The target was a STAS domain-containing protein from Amycolatopsis.

Target sequence: MVPQPRSADHPLTGWPTAGGHMSLRVHSPAAGTLLVEVTGEIDLGTARRLDRVLQDRVHPELAELVIDLDRVTFFSVAGLNSLLRAQLLADSAGAHLTVDAGRSQAVRRLFTLLPTDFDSVANVRPVP

Starting minibinder sequence: MSEEVKKLLEKLIEESPINKILVEAFIKKYGEEEADKIILENMKKYDGEEIIDIILYFIYLKN

The predicted pose of the binder on its target:
Amino acid sequence: MVPQPRSADHPLTGWPTAGGHMSLRVHSPAAGTLLVEVTGEIDLGTARRLDRVLQDRVHPELAELVIDLDRVTFFSVAGLNSLLRAQLLADSAGAHLTVDAGRSQAVRRLFTLLPTDFDSVANVRPVP
Amino acid sequence: MSEEVKKLLEKLIEESPINKILVEAFIKKYGEEEADKIILENMKKYDGEEIIDIILYFIYLKN
């Protein structure tokens, strides 16, 4: 079933109404390290796809999961919740999660809305 | 607050601690009656999971 387009008058100007475009590159730059490079828009629909990729690739022998958001151009609460789910997944595998916002202003802007000492996102807050 | 909105907000709160903080901040800012009206109107346009981004917009609207 194809979702109906939503109204162009969405309260957040420019917010994708039918799901954004996202691509993922997944590779292992070192033994025990999984690097996931995200390009494009992380919204409700694409966040689900990111979740599925992580669920398929994160395993108990993994030591480090790196999520590189450098090329992310849109980042919503759905994206933030996907990172929290990624943290839970990494924890269950015994892996350390690193979130790198790189030069993504979309990612950095969303995190500036949250208190800096907010414990719930401490483990997913991007590295400086 | 209407039962429909209450159920949605409770579901969002249960889903993540980020959602909980956003819902609580939204209700604190607008009060239960106005929050109810905002959510009811937007539930006609958006899926329940998208409502959390609507909530973020209303909190952040002081740009």

Every structure and binding outcome described here came from computation rather than experiment.

The first candidate carried L56->N, which, with the starting design as the baseline, sharply lowered predicted affinity for the target. Binder L56, in helix 4, had rested against target V77, whereas the variant could not be placed on the target with confidence. Asparagine is similar to leucine in size but polar, and its amide was probably a poor partner for the hydrocarbon side chain of valine.

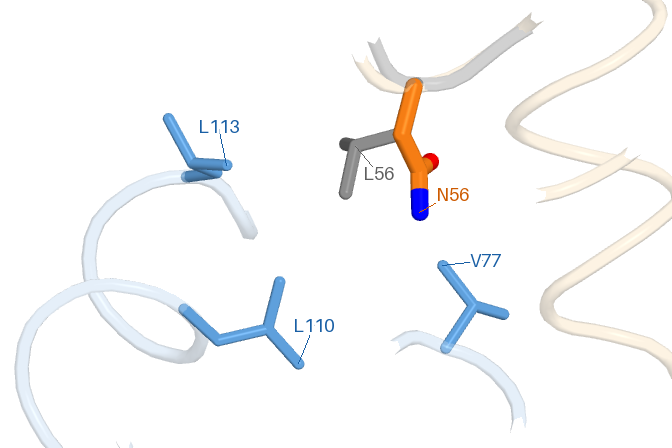
L56->N is overlaid on the earlier pose near target V77, L110 and L113, with the old side chain in gray, the new one in orange and target residues in blue. Each close-up shows one of several predicted models, with close polar atoms joined by dashes; the text goes by what most predictions agree on, which may be fewer bonds.

The predicted outcome of N42->G + L56->I + Y57->I for engagement of the target was a large loss. Binder N42, in helix 3, had only grazed target P11, while in helix 4, L56 had met target V77 and Y57 had lain against target P11 and L12. No reliable complex emerged. Glycine can loosen a helix, and isoleucine changes the shape of a nonpolar contact, but these effects could not be separated.

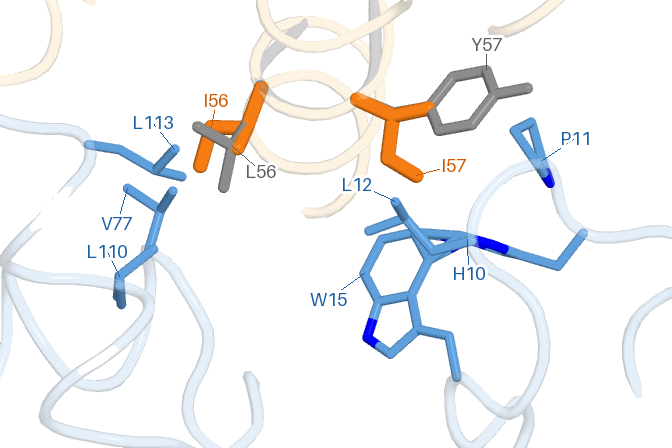
L56->I and Y57->I are overlaid on the earlier pose beside target P11, L12, V77 and L110.

The S16->T + Y57->F change seemed to hurt predicted binding badly, and left the binding mode unresolved. Binder S16, in a loop, had hydrogen-bonded to target N81. Threonine kept the hydroxyl but added a methyl group next to it, while phenylalanine kept the ring of binder Y57 but removed its hydroxyl. Both replacements were conservative, and the contacts did not reveal which mattered.

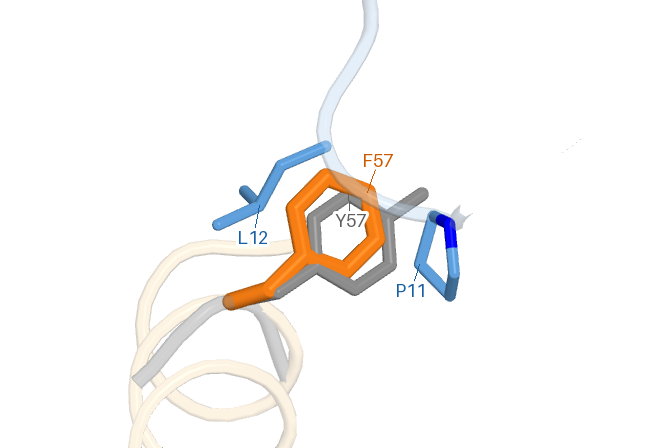
Y57->F is shown on the earlier pose with target P11 and L12.

Against the running best, Y57->V alone greatly lowered predicted affinity and gave no dependable pose. Binder position 57 faced P11 and L12 in the loop near the target's N-terminus. A flat ring offers proline and leucine a broad surface, and the short, branched valine probably covered too little of it.

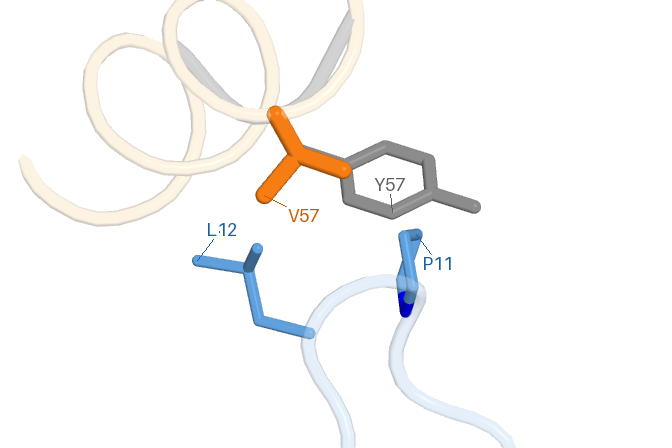
Y57->V is superimposed on the earlier pose next to target P11 and L12.

For Y46->L + Y57->L, the computed outcome was a heavy loss of engagement. Binder Y46, in the loop before helix 4, had leaned on target H10, so this candidate removed aromatic rings from adjoining parts of the same target loop. Its placement was uncertain, which suggested that nonpolar character alone was insufficient at one or both positions.

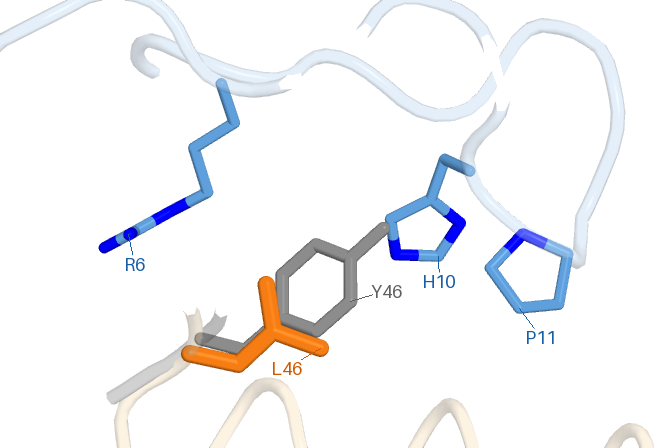
Y46->L appears on the earlier pose with target R6, H10 and P11.

The N19->Q + D47->G + Y57->R change also appeared very damaging to modelled binding, with no credible arrangement of the chains. Binder N19, in helix 2, had hydrogen-bonded to target N81, whereas the loop residue D47 had no steady partner on the target. The longer glutamine may have misplaced the amide, or the charged arginine may have suited target P11 and L12 poorly.

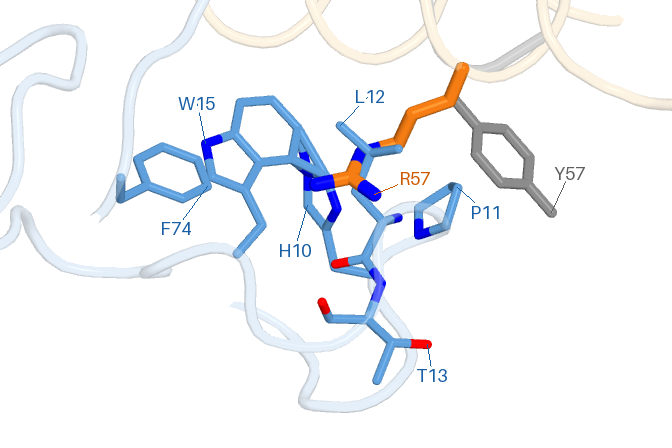
Y57->R is laid onto the earlier pose among target H10, P11, L12 and W15.

Relative to the running best, N19->M + Y46->I + E49->L reduced predicted affinity severely. Binder E49, in helix 4, had touched target L44 and formed a salt bridge with target R48. Leucine could not supply that charge, methionine could not reproduce the hydrogen bond from binder N19 to target N81, and isoleucine lacked the ring that had met target H10. Any of these might explain why no pose was well supported.

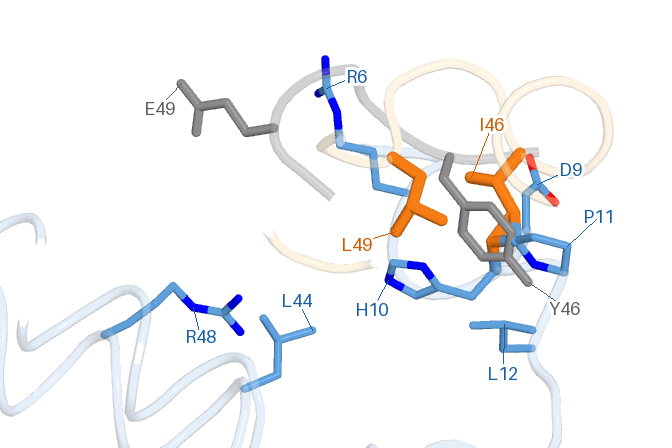
Y46->I and E49->L are shown with target H10, P11, L44 and R48.

The outcome computed for Y46->V + E50->Y + D53->S was a large loss, again without a trustworthy complex. In helix 4 of the binder, E50 had merely brushed target L44, but D53 had contacted target W15 and V77 and hydrogen-bonded to the V77 backbone. Serine may have been too short to preserve that bond, although the smaller residue at 46 and the bulkier one at 50 were also possible causes.

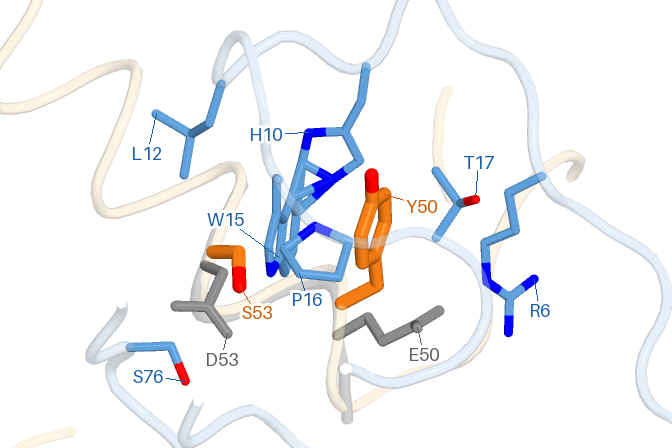
D53->S and E50->Y are overlaid on the earlier pose near target L12, W15 and S76.

The D47->E + I52->R change seemed to harm predicted binding greatly, and the binder found no convincing position. Binder I52, in helix 4, had been another nonpolar partner of target V77. Because binder D47 had no lasting target contact and its replacement kept the charge, arginine beside the valine was the likelier cause, though it was not tested alone. The starting design was still the running best.

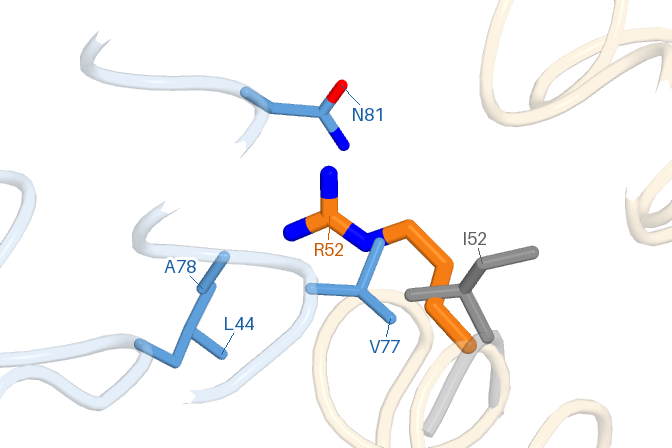
I52->R is placed on the earlier pose beside target L44, V77, A78 and N81.

With the running best as the baseline, D53->E raised predicted affinity by a wide margin. Binder E53 retained the contacts with target W15 and V77, including the backbone hydrogen bond, and added hydrogen bonds to target S76 and the backbone of A78. The extra methylene probably let the carboxylate reach the start of this target helix, where exposed backbone NH groups favor an acidic partner.

The pose also shifted. Binder I18 reached target A122 and binder L56 reached target P3, while binder Y46 and Y57 lost target H10 and P11, respectively. This candidate became the running best.

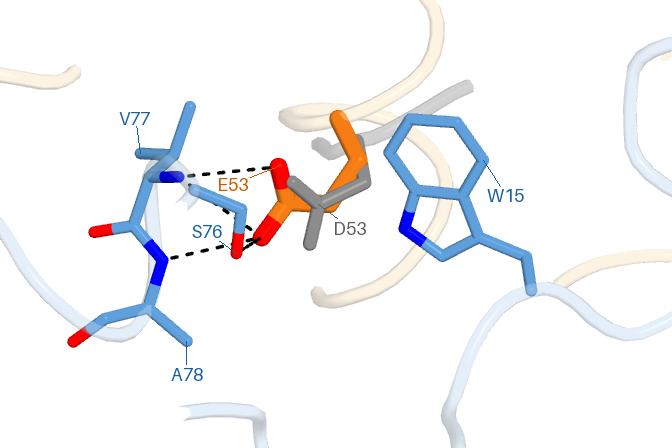
D53->E is shown with target W15, S76, V77 and A78.

The predicted outcome of A25->M + I52->M + I54->V for engagement was a clear improvement. In binder helix 2, A25 had scarcely reached target P115, whereas methionine lay against both L113 and P115. Binder M52 maintained the contact with target V77, and V54 in helix 4 met target P11 and L12, where isoleucine had made no steady contact. Binder L56 also gained target S76 and L110 but left P3, and binder I21 left target D117. Broader nonpolar coverage plausibly explained the gain, although no single replacement could be credited. All three were carried forward.

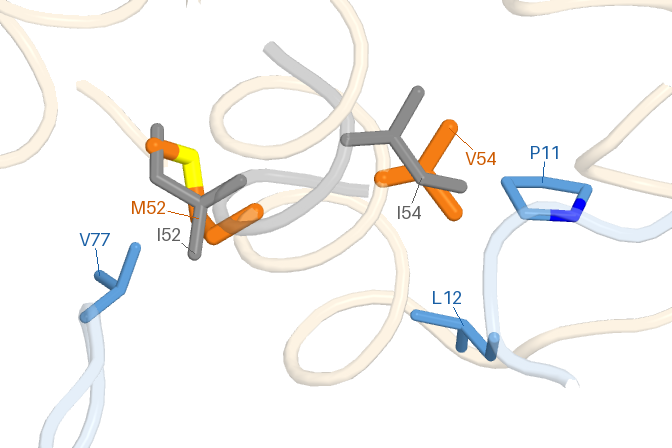
I54->V and I52->M are shown with target P11, L12 and V77.

The I18->V change seemed to do little to predicted binding. In binder helix 2, valine preserved the contacts of isoleucine with target L80, L84 and F118, losing A122 and picking up N81. This hydrophobic patch apparently accepted a slightly smaller branched side chain. The running best kept I18.

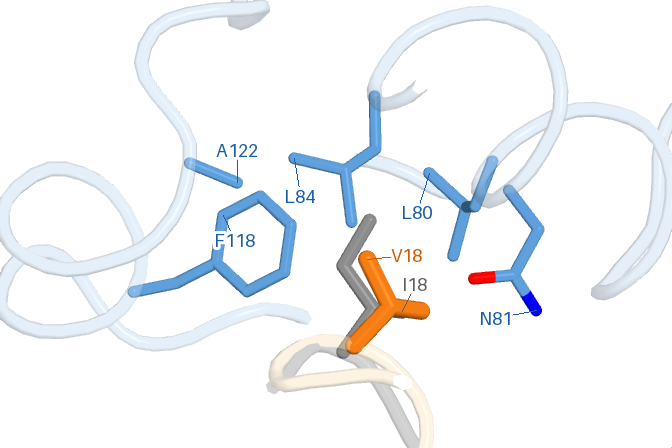
I18->V is drawn among target L80, N81, L84, F118 and A122.

Compared with the running best, I18->M + V54->L + Y57->F lowered predicted affinity substantially. The binder shifted, and its M18 only skimmed target L88 instead of occupying the patch around L80, L84 and F118. Binder position 54 moved from target P11 and L12 to W15, position 57 moved from target P5 and P11 to V77, and I21 lost target F118. The replacements were all hydrophobic, so shape or the missing hydroxyl may have mattered, but the cause was not isolated.

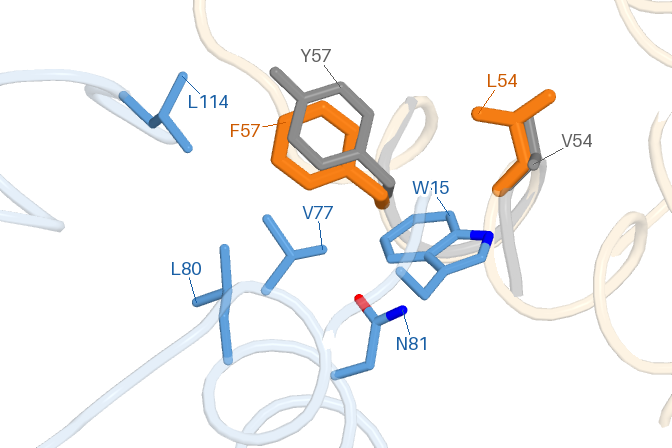
Y57->F and V54->L are shown near target W15, V77, L80 and N81, with the old binder laid onto the new pose.

For E53->M, the modelled outcome was a steep loss of engagement, with no secure pose. Methionine has roughly the reach of glutamate but no carboxylate to accept hydrogen bonds from target S76 and the backbone of V77 and A78. Together with the aspartate comparison, this suggested that binder position 53 needed both length and polar chemistry.

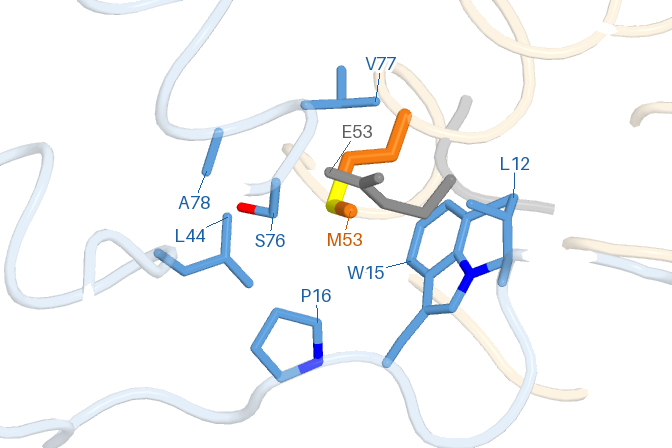
E53->M is shown near target W15, S76, V77 and A78.

The L56->F change appeared to make no real difference to predicted binding. Binder F56 kept target V77 and L110 and exchanged S76 for L113. Elsewhere, binder K45 met target H10, binder Y60 hydrogen-bonded to the backbone of target L113, and binder I21 lost target P115. The site evidently had room for a larger nonpolar group without rewarding it, and L56 was retained.

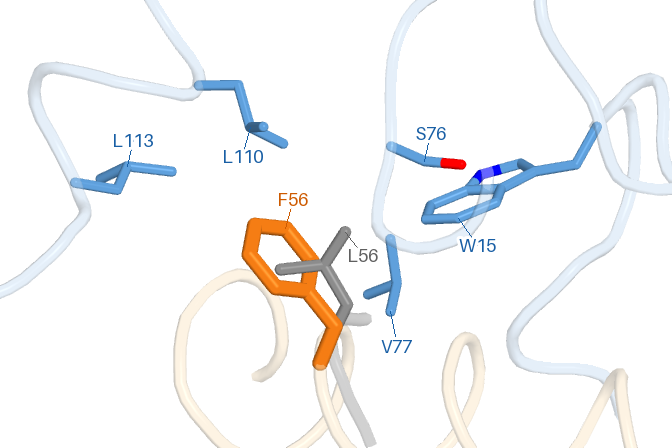
L56->F is drawn with target W15, S76, V77, L110 and L113.

Against the running best, E49->D + Y57->W plainly raised predicted affinity. Binder Y57 had touched target P5 and P11, whereas tryptophan also spread across D9, H10, L12 and W15. Binder D49 stayed against target L44 but lacked the salt bridge to R48. In addition, binder Y46 hydrogen-bonded to the backbone of target P11, binder Y60 reached target P5, and binder L56 gained target W15 as binder E53 lost it. The broad indole ring was a plausible source of the gain, though neither replacement was tested alone. Both entered the running best.

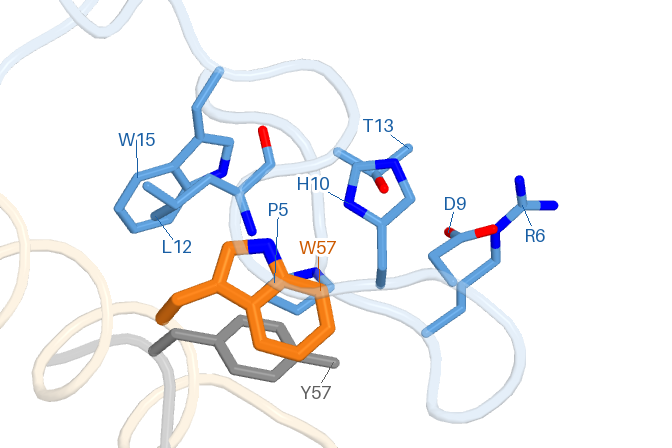
Y57->W is shown among target P5, D9, H10, L12 and W15.

The computed outcome of I18->D + W57->F was a major loss, and the complex became indeterminate. Aspartate put a charge at the binder position facing target L80, L84 and F118, where burial would be expected to be costly. Phenylalanine meanwhile offered the target's N-terminal loop a smaller ring. Either could have been responsible.

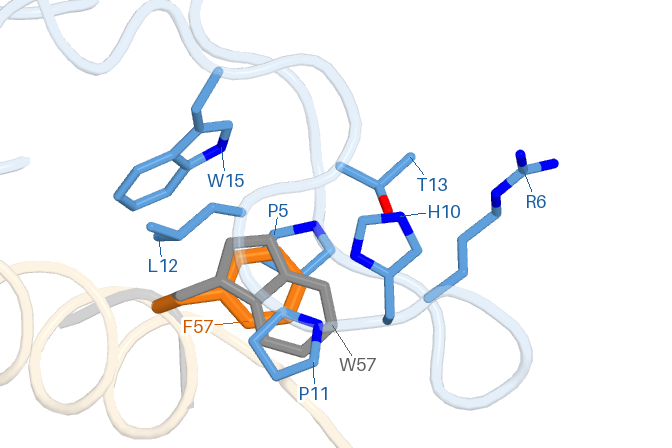
W57->F is overlaid on the earlier pose near target P5, H10, P11, L12 and W15.

The L22->A change seemed to hurt predicted binding severely. Binder L22, in helix 2, had sat against target V77, but the variant adopted a different pose in which A22 touched target L88. Although its original contact looked modest, the leucine probably helped to enclose V77, and may also have supported the binder's own fold.

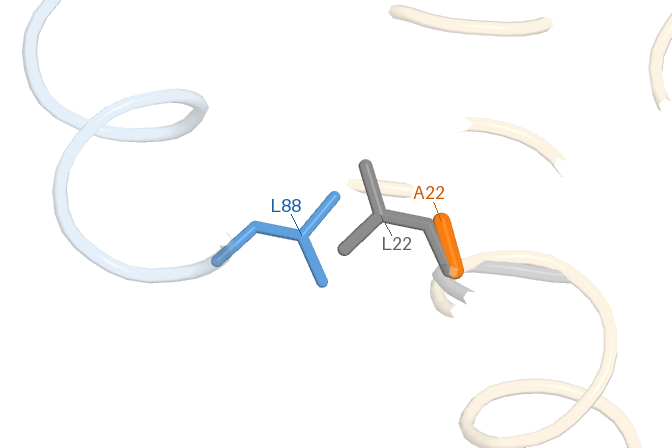
L22->A is shown with target L88, the old binder having been laid onto the new pose.

With the running best as the baseline, S16->L + W57->S greatly lowered predicted affinity and yielded no reliable structure of the complex. Leucine removed the binder hydroxyl that had bonded to target N81, and serine removed the ring that had spanned the target loop from P5 to W15. The result was consistent with a need for either feature, or both.

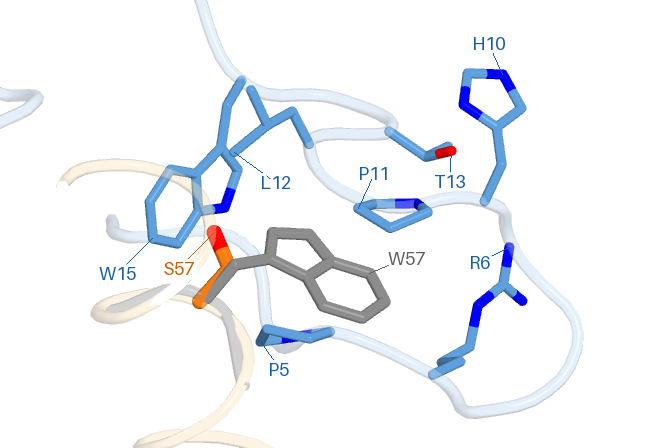
W57->S is superimposed on the earlier pose beside target P5, H10, P11, L12 and W15.

The best design overall carried A25->M + E49->D + I52->M + D53->E + I54->V + Y57->W. Its modelled interface was confident, and it was predicted to bind far better than the starting design.

Final sequence: MSEEVKKLLEKLIEESPINKILVEMFIKKYGEEEADKIILENMKKYDGDEIMEVILWFIYLKN

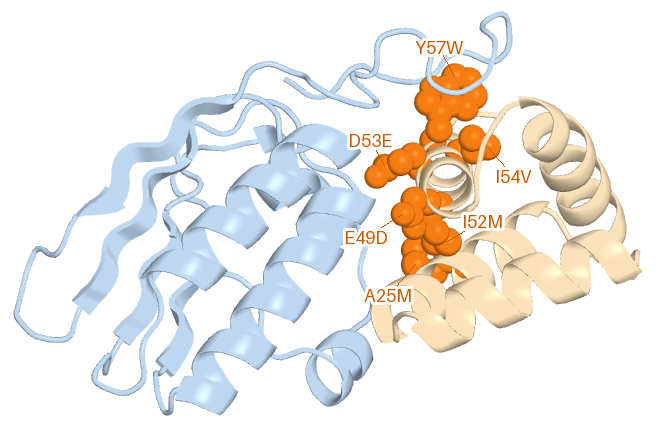
The final complex is shown with the target in pale blue, the binder in pale orange and the side chains that differ from the start as orange spheres.

Taken together, the predictions favored a glutamate at binder position 53, hydrogen-bonded to target S76 and the backbone of V77 and A78, with nonpolar side chains around target V77: leucine at binder 22, methionine or isoleucine at 52, and leucine or phenylalanine at 56. The target patch of L80, L84 and F118 suited isoleucine or valine at binder 18. The target's N-terminal loop was best served by tryptophan at binder 57, with valine at 54 and tyrosine at 46, while methionine at binder 25 covered target L113, although these preferences came from combined replacements. Binder S16 and N19 remained the hydrogen-bonding partners of target N81 but were never varied alone. The salt bridge to target R48 appeared dispensable, at least alongside binder W57.

The predictions argued most directly against shrinking binder 22 or 57, making 56 polar, or removing the carboxylate at 53. Less directly, they disfavored charged side chains at binder 18 and 52, which faced hydrophobic parts of the target.